The target is the acid stress protein IbaG from Enterobacterales.

Target sequence: MENHEIQTVLMNALSLQEAHVSGDGSHFQVIAVGEVFDGMSRVKKQQAVYGPLAEYIADNRIHALSIKAYTPQEWARDRKLNGF

Starting binder sequence: MKERFKALLRGFSDEELKRLVYALRDYRFAGLGKNSPAIRALFFAAFDLLAERPDAEIEENFEVPFN

Here is the predicted structure of the unmutated complex.
């Protein structure tokens, strides 16, 4: 599965402000930035990102995920740490 | 399968669910349970229940291998 496909799915499903996907076609790193994450625990944020991807995980099109999920406010503080 | 596991795990404390989630992640990082739908279903059942717990937290850069 390609990085832009994951980005498109997440942007649409979660109405994200930003999504940054990197990876080698099987192992992916995701940075998701959205107001939807406001008030969510880290576990809930992870669950929210996994949900739209569940069928790809089940079909072995995604083998591993590392997820960082931010509200836009949190992202404004941390974007330089992630190289943005 | 996941829903059956969730029913079995529903009585676990927040700490028990968190320890199970991390144990299953470590199990999969060790290369065990590869291509096991049962291990994947168990992990997500524990994770989904943990996500329902208002005080439960995990590390910020949580990575999960799925196969």

All structures and binding effects described here are predictions from modelled interfaces, not measurements.

The first step, D48Y, replaces an aspartate in the binder's third helix that hydrogen-bonds to target Q47. The variant is predicted to bind more weakly, so the starting design remains the current lead. No reliable pose emerges, but a bulky ring may be unable to reproduce the short polar contact.

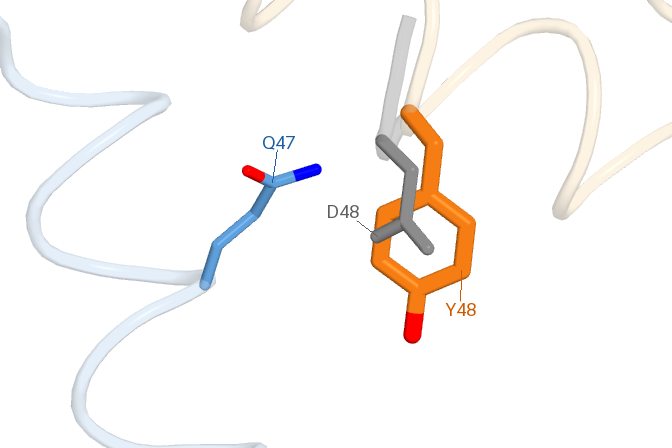
D48Y beside target Q47, with the old side chain in gray, the new one in orange and target residues in blue. Throughout, dashed lines are the polar contacts of just the one model drawn; the discussion ignores those that don't recur across predictions.

The next step combines A56K and F66E in the binder's C-terminal loop. A56 only grazes target S41 and V43, whereas F66 packs against target Y50, I57 and I62 through L65 and forms a backbone hydrogen bond with target H63. The predicted loss is large, and the pose is uncertain. Putting a charge on that largely hydrophobic patch is a plausible cause, although A56K may contribute.

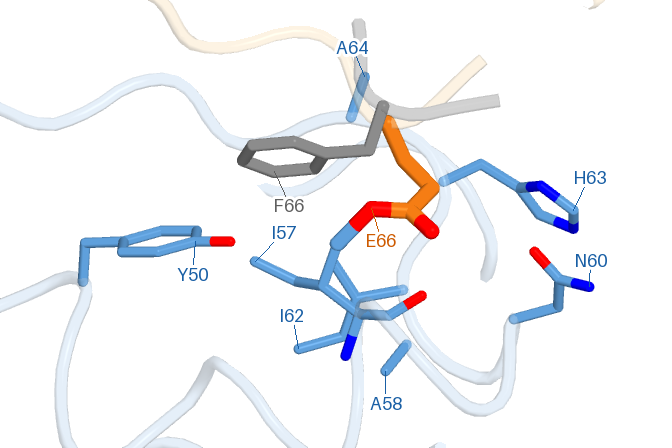
F66E with target Y50, I57, I62, H63 and A64.

E60S removes a binder loop glutamate that lies near the like-charged target D78. Predicted binding is essentially unchanged, and the edit is not kept. The serine rests against target R42, and the repulsion it relieves was apparently minor.

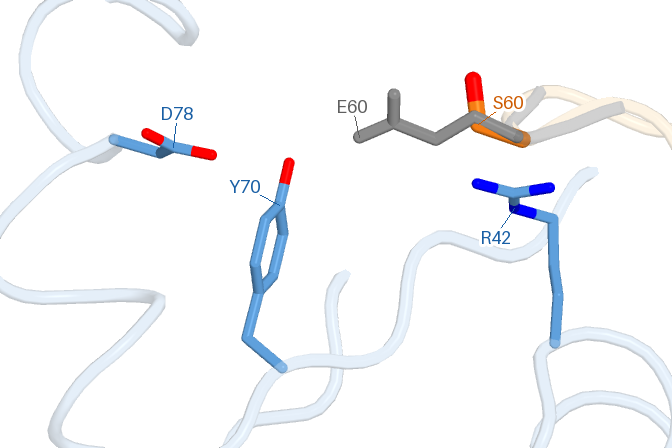
E60S with target R42, Y70 and D78.

E60H replaces the same glutamate near target D78 with a ring. Again the modelled interaction holds level, and E60 stays. Histidine packs against target R42, K68 and Y70 and hydrogen-bonds to Y70, so additional contacts here do not necessarily bring a benefit.

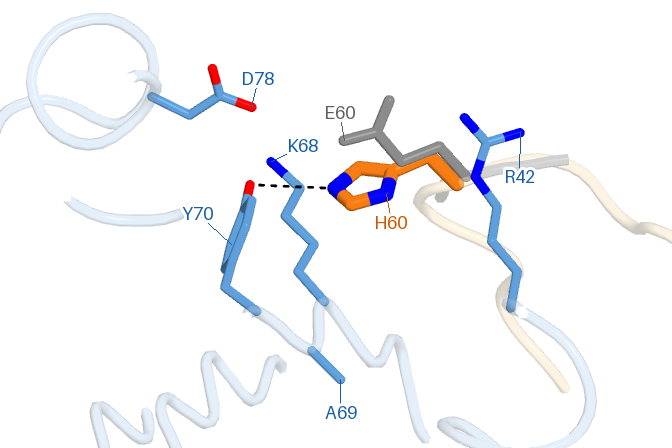
E60H with target R42, K68, Y70 and D78.

A51M and V64E are tested together. Binder A51, in the third helix, sits against target V43, K44 and Q47, while binder V64, in the loop, touches target Y50 and pairs its backbone with target L65. The pair is predicted to diminish binding sharply. Without a dependable pose, crowding by methionine and an unwelcome charge beside the tyrosine are both possible explanations.

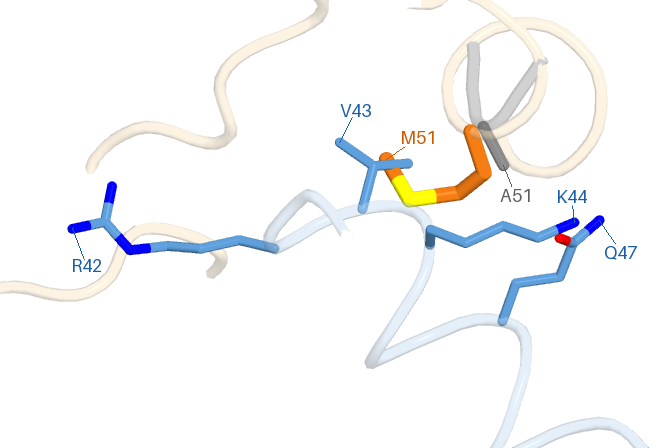
A51M, laid onto the earlier design's pose, with target V43, K44 and Q47.

E57Q and E63I neutralize two acidic residues in the binder's loop. E57 packs against target R42 and hydrogen-bonds to its backbone, and E63 lies on target S66. Predicted binding hardly moves, and neither edit is retained. Q57 merely brushes target V43, I63 brushes target L65 and S66, and binder E60 no longer approaches target D78. The original contacts may be dispensable, or small effects may cancel.

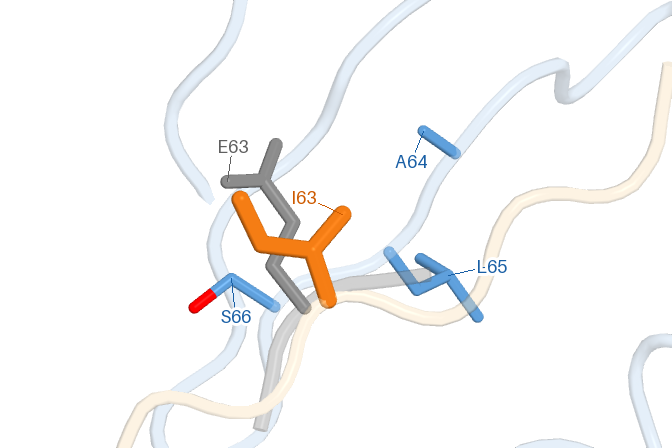
E63I with target A64, L65 and S66.

P65H changes a binder loop proline that makes only glancing contact with target H63 and A64. This edit is predicted to boost binding, and the variant becomes the current lead. Histidine packs on target A64, while binder I58 loses its packing against target R42. The new contact may account for the gain, as may freeing the backbone from proline's constraint beside the target's strand.

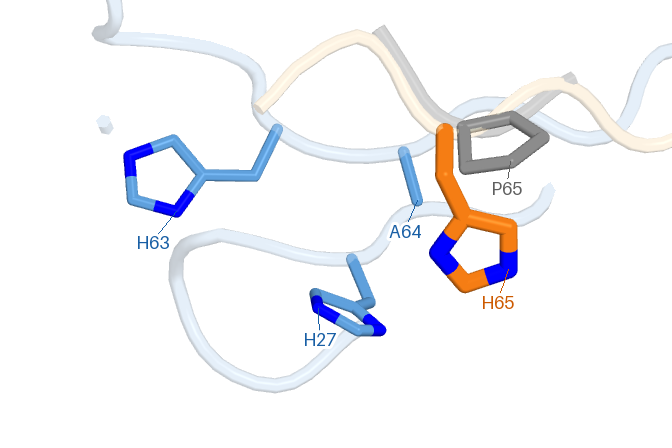
P65H with target H27, H63 and A64.

On this background, F47L is paired with V64Y. Binder F47, in the third helix, covers target V43, Q46, Q47 and Y50, and binder V64 shares backbone hydrogen bonding with target L65. The modelled interaction gets weaker, and the pair is set aside. L47 retains only target Y50, whereas Y64 keeps the backbone pairing, hydrogen-bonds to target Q46 and packs against target Q46, Y50, L65 and I67. Binder I58, E63 and F66 lose contact with target Q46, S66 and Y50, respectively. The lost packing may outweigh the new, but neither edit is isolated.

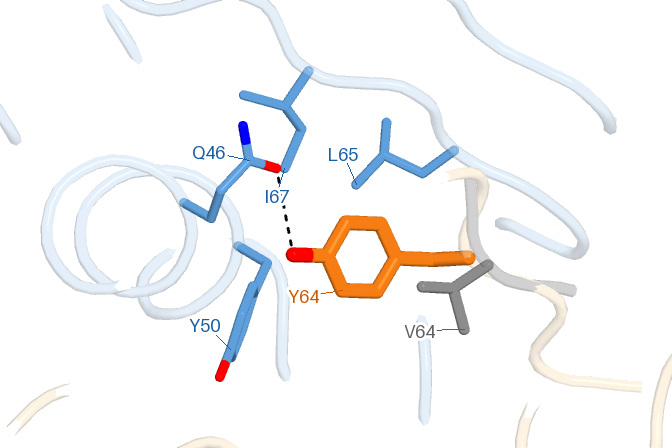
V64Y with target Q46, Y50, L65 and I67.

A51L and F62Y enlarge the binder alanine facing target V43, K44 and Q47 and add a hydroxyl to a loop phenylalanine that skims target Q46, Y50 and L65 through I67. The variant is predicted to bind much more weakly and cannot be placed with confidence. Leucine may be too large for the alanine's space, though the tyrosine could share responsibility.

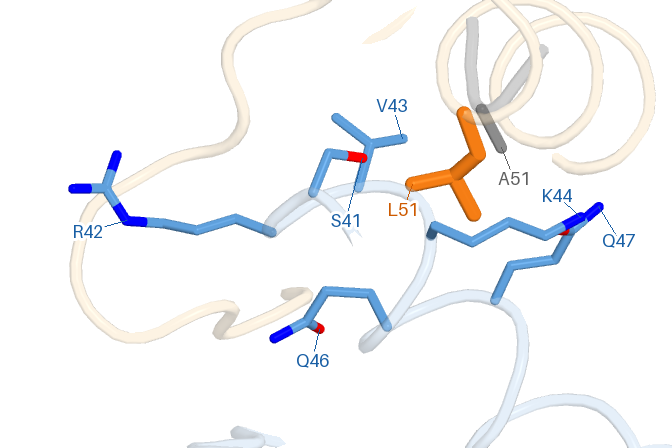
A51L, laid onto the earlier design's pose, with target V43, K44 and Q47.

E63Q and N67H alter the end of the binder, where E63 touches target S66, and N67 packs against target N60 and H63 and hydrogen-bonds to N60. The result is a predicted loss. The new residues preserve these contacts, and H67 even adds a hydrogen bond to the backbone of target I57, so the contacts do not explain the outcome.

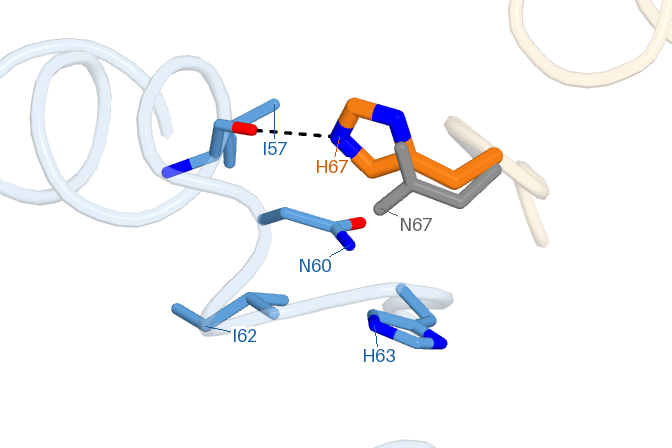
N67H with target I57, N60, I62 and H63.

A51V places a branched side chain where the binder's alanine meets target V43, K44 and Q47, and E59D shortens a loop residue that just reaches target R42. Predicted binding falls steeply, with no trustworthy pose. Since E59 has so little contact, valine is the likelier cause: it is both bulkier than alanine and less suited to a helix.

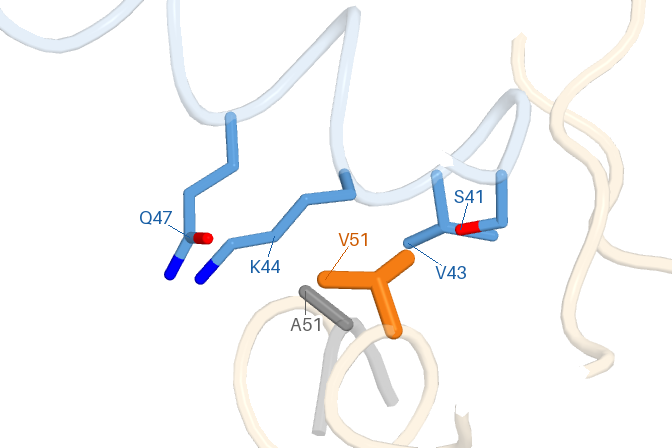
A51V, laid onto the earlier design's pose, with target V43, K44 and Q47.

A56Y and F62I change two lightly engaged binder loop residues, A56 near target S41 and V43, and F62 near target Q46, Y50 and L65 through I67. The modelled interaction gets far weaker, and its geometry is unresolved. The sparse original contacts offer little explanation, although either residue might help shape the loop.

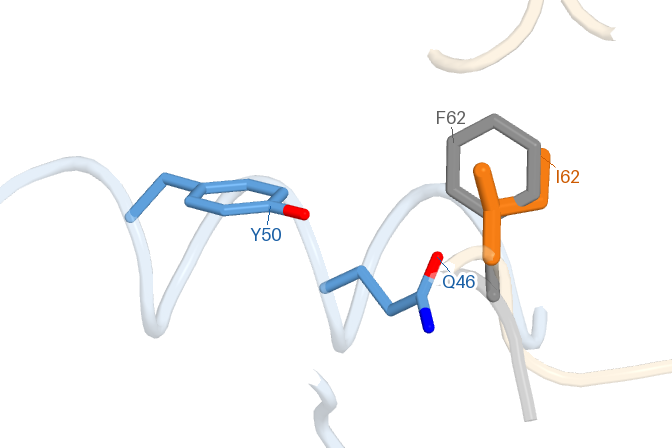
F62I with target Q46 and Y50.

A51G removes the binder methyl group lying against target V43, K44 and Q47, while F66R replaces the binder ring resting on target Y50, I57 and H63 through L65. A large predicted loss follows, without a convincing pose. Glycine may loosen the helix and forfeit packing, and arginine, like glutamate earlier, probably suits the hydrophobic patch poorly.

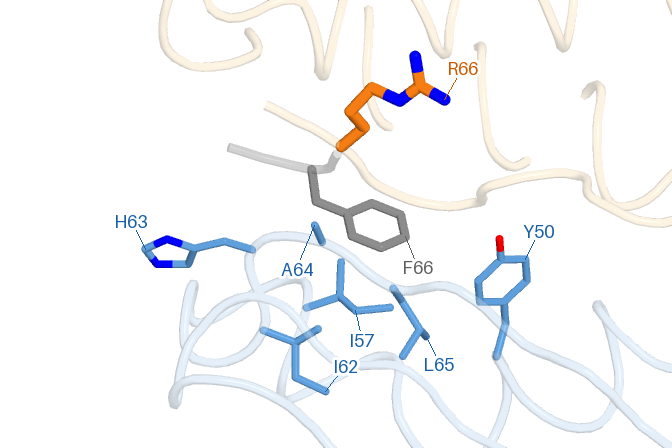
F66R, laid onto the earlier design's pose, with target Y50, I57, H63, A64 and L65.

E60F and F62L come next. In the current lead, binder E60 touches target R42 and hydrogen-bonds to target Y70 near D78, while binder F62 lightly contacts target Q46, Y50 and L65 through I67. These edits are predicted to diminish binding greatly. F60 scarcely reaches target R42, but L62 packs on target Q46 and I67 and hydrogen-bonds to both through its backbone. Binder I58 and N61 also gain contacts, yet binder F44, D48 and A51 lose theirs with target I57, Q47 and K44, respectively. The loop may be engaging at the helix's expense.

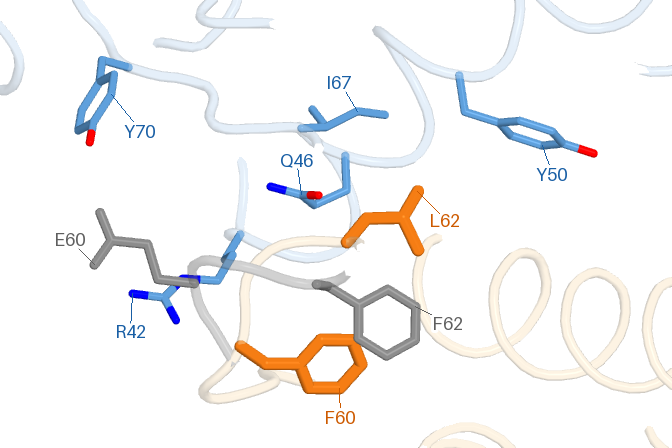
F62L and E60F with target R42, Q46, Y50, I67 and Y70.

R40E reverses the charge of a residue in the binder's third helix that brushes target I57, A58 and N60, and F66W enlarges the binder ring on target Y50, I57 and H63 through L65. The variant is predicted to bind far more weakly. E40 remains peripheral, and W66 keeps its backbone bond but no longer packs on target Y50 or H63. New contacts from binder D48 to target Y50 and binder I58 to target R42 evidently do not compensate. Shape may matter as well as hydrophobicity at position 66, though the charge reversal could also be costly.

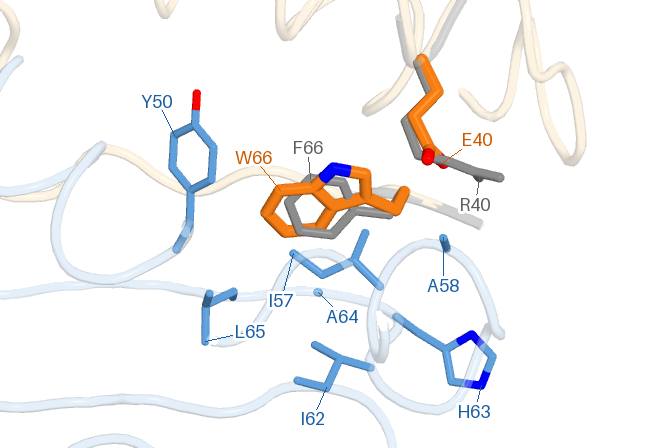
F66W and R40E with target Y50, I57, A58, H63 and L65.

R40K keeps the positive charge of the binder residue skirting target I57, A58 and N60, while H65V replaces the binder histidine on target A64. Together they give a predicted loss. K40 only grazes target I57, and V65 only grazes target H63 and A64, although binder I58 and N61 gain packing on target R42 and K68. Valine's poor contact, resembling that of the original proline, suggests that histidine's packing is useful.

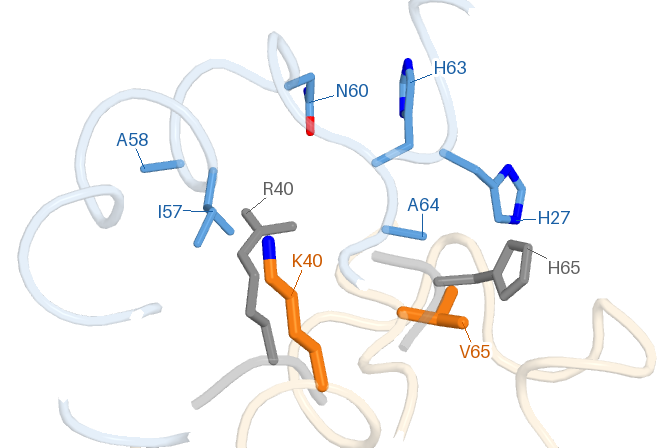
H65V and R40K with target I57, A58, N60, H63 and A64.

A51S adds a hydroxyl to the binder residue against target V43, K44 and Q47, and F62V shrinks the binder ring near target Q46, Y50 and L65 through I67. The modelled interaction gets weaker. S51 preserves alanine's contacts, V62 only brushes target L65 and S66, and binder I58 loses target Q46. The decline is milder than in the other steps involving position 51, consistent with serine being close to alanine in size, but the accompanying edits differ.

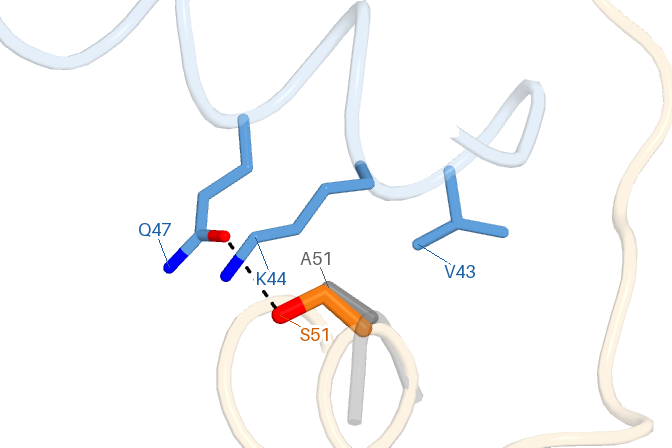
A51S with target V43, K44 and Q47.

R28M is combined with V64Y. Binder R28, in the second helix, has no stable target contact, and binder V64 pairs its backbone with target L65. The predicted gain is large, and both edits enter the current lead. Y64 again hydrogen-bonds to target Q46 and packs against target Q46, Y50, L65 and I67, while M28 stays off the interface. Binder D48 switches its hydrogen bond from target Q47 to Y50, binder E57 gains one to the backbone of target V43, and binder E63 and F66 lose target S66 and Y50. Tyrosine plausibly helps by bridging the target's helix and strand, here with binder F47 still present, but an indirect contribution from M28 cannot be excluded.

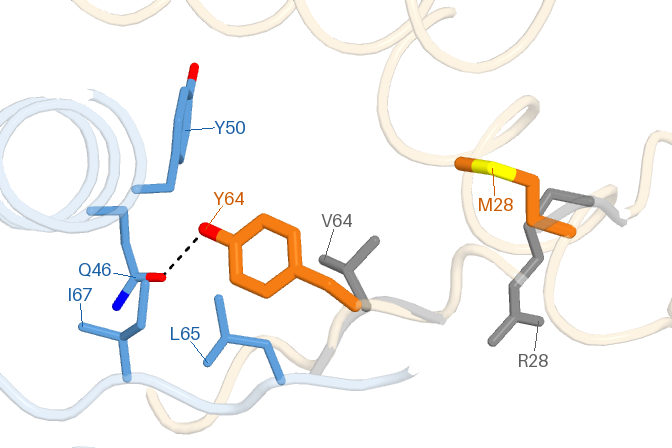
V64Y and R28M with target Q46, Y50, L65 and I67.

R40K and F47L are then applied to this design, in which binder R40 lightly touches target I57, A58 and N60, and binder F47 packs on target V43, Q46 and Y50. The variant is predicted to bind more tightly and becomes the current lead. K40 hydrogen-bonds to target N60 and the backbone of target I57, and binder N67 gains hydrogen bonds to target N60 and the backbone of target H63. L47 touches only target Y50, and binder L50 loses target V43. The polar network may explain the gain. Both edits appeared earlier in pairs with predicted losses, so their value probably depends on the surrounding sequence.

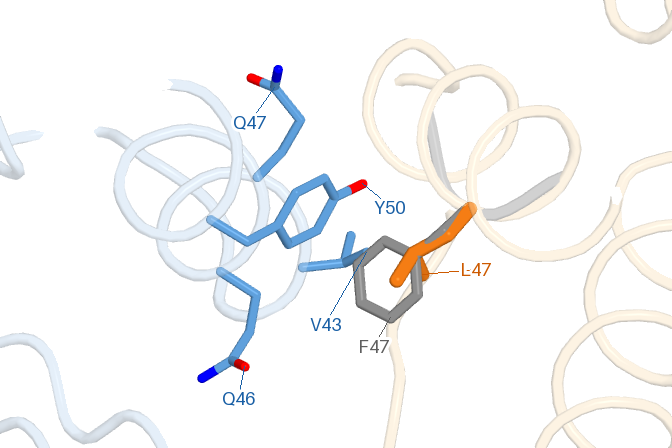
F47L with target V43, Q46, Q47 and Y50.

This design is the best overall. It carries R28M, R40K, F47L, V64Y and P65H, has a confidently modelled interface, and is predicted to bind much more tightly than the start.

Final binder sequence: MKERFKALLRGFSDEELKRLVYALRDYMFAGLGKNSPAIKALFFAALDLLAERPDAEIEENFEYHFN

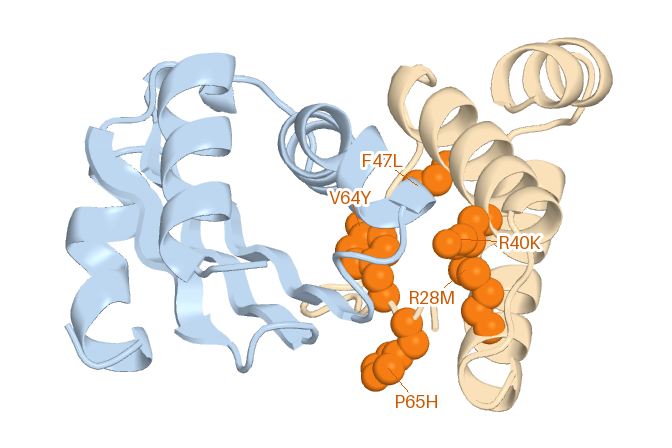
The final complex, with the target in pale blue, the binder in pale orange and side chains that differ from the start as orange spheres.

For IbaG, the predictions favor a binder that lays a helix across target V43, Q47, Y50 and I57 and pairs a loop's backbone with target H63 and L65. On the binder's helix, they favor hydrophobic F44 and L47 against target Y50, a small alanine at 51, and hydrogen-bonding side chains at 40 and 48. In its loop, they favor tyrosine at 64 between the target's helix and strand, histidine at 65 on target A64, phenylalanine at 66 against target I57, I62 and H63, and asparagine at 67 beside target N60. Binder E57 forms a salt bridge with target R42 in the final model, although positions 57, 60 and 63 each tolerated some substitution earlier.

The predictions argue against tyrosine at 48 and, less directly because the edits were paired, against replacing A51 or F62, putting a charge at 64 or 66, or enlarging F66. Additional loop contacts alone do not ensure a predicted gain, especially when the helix loses its own.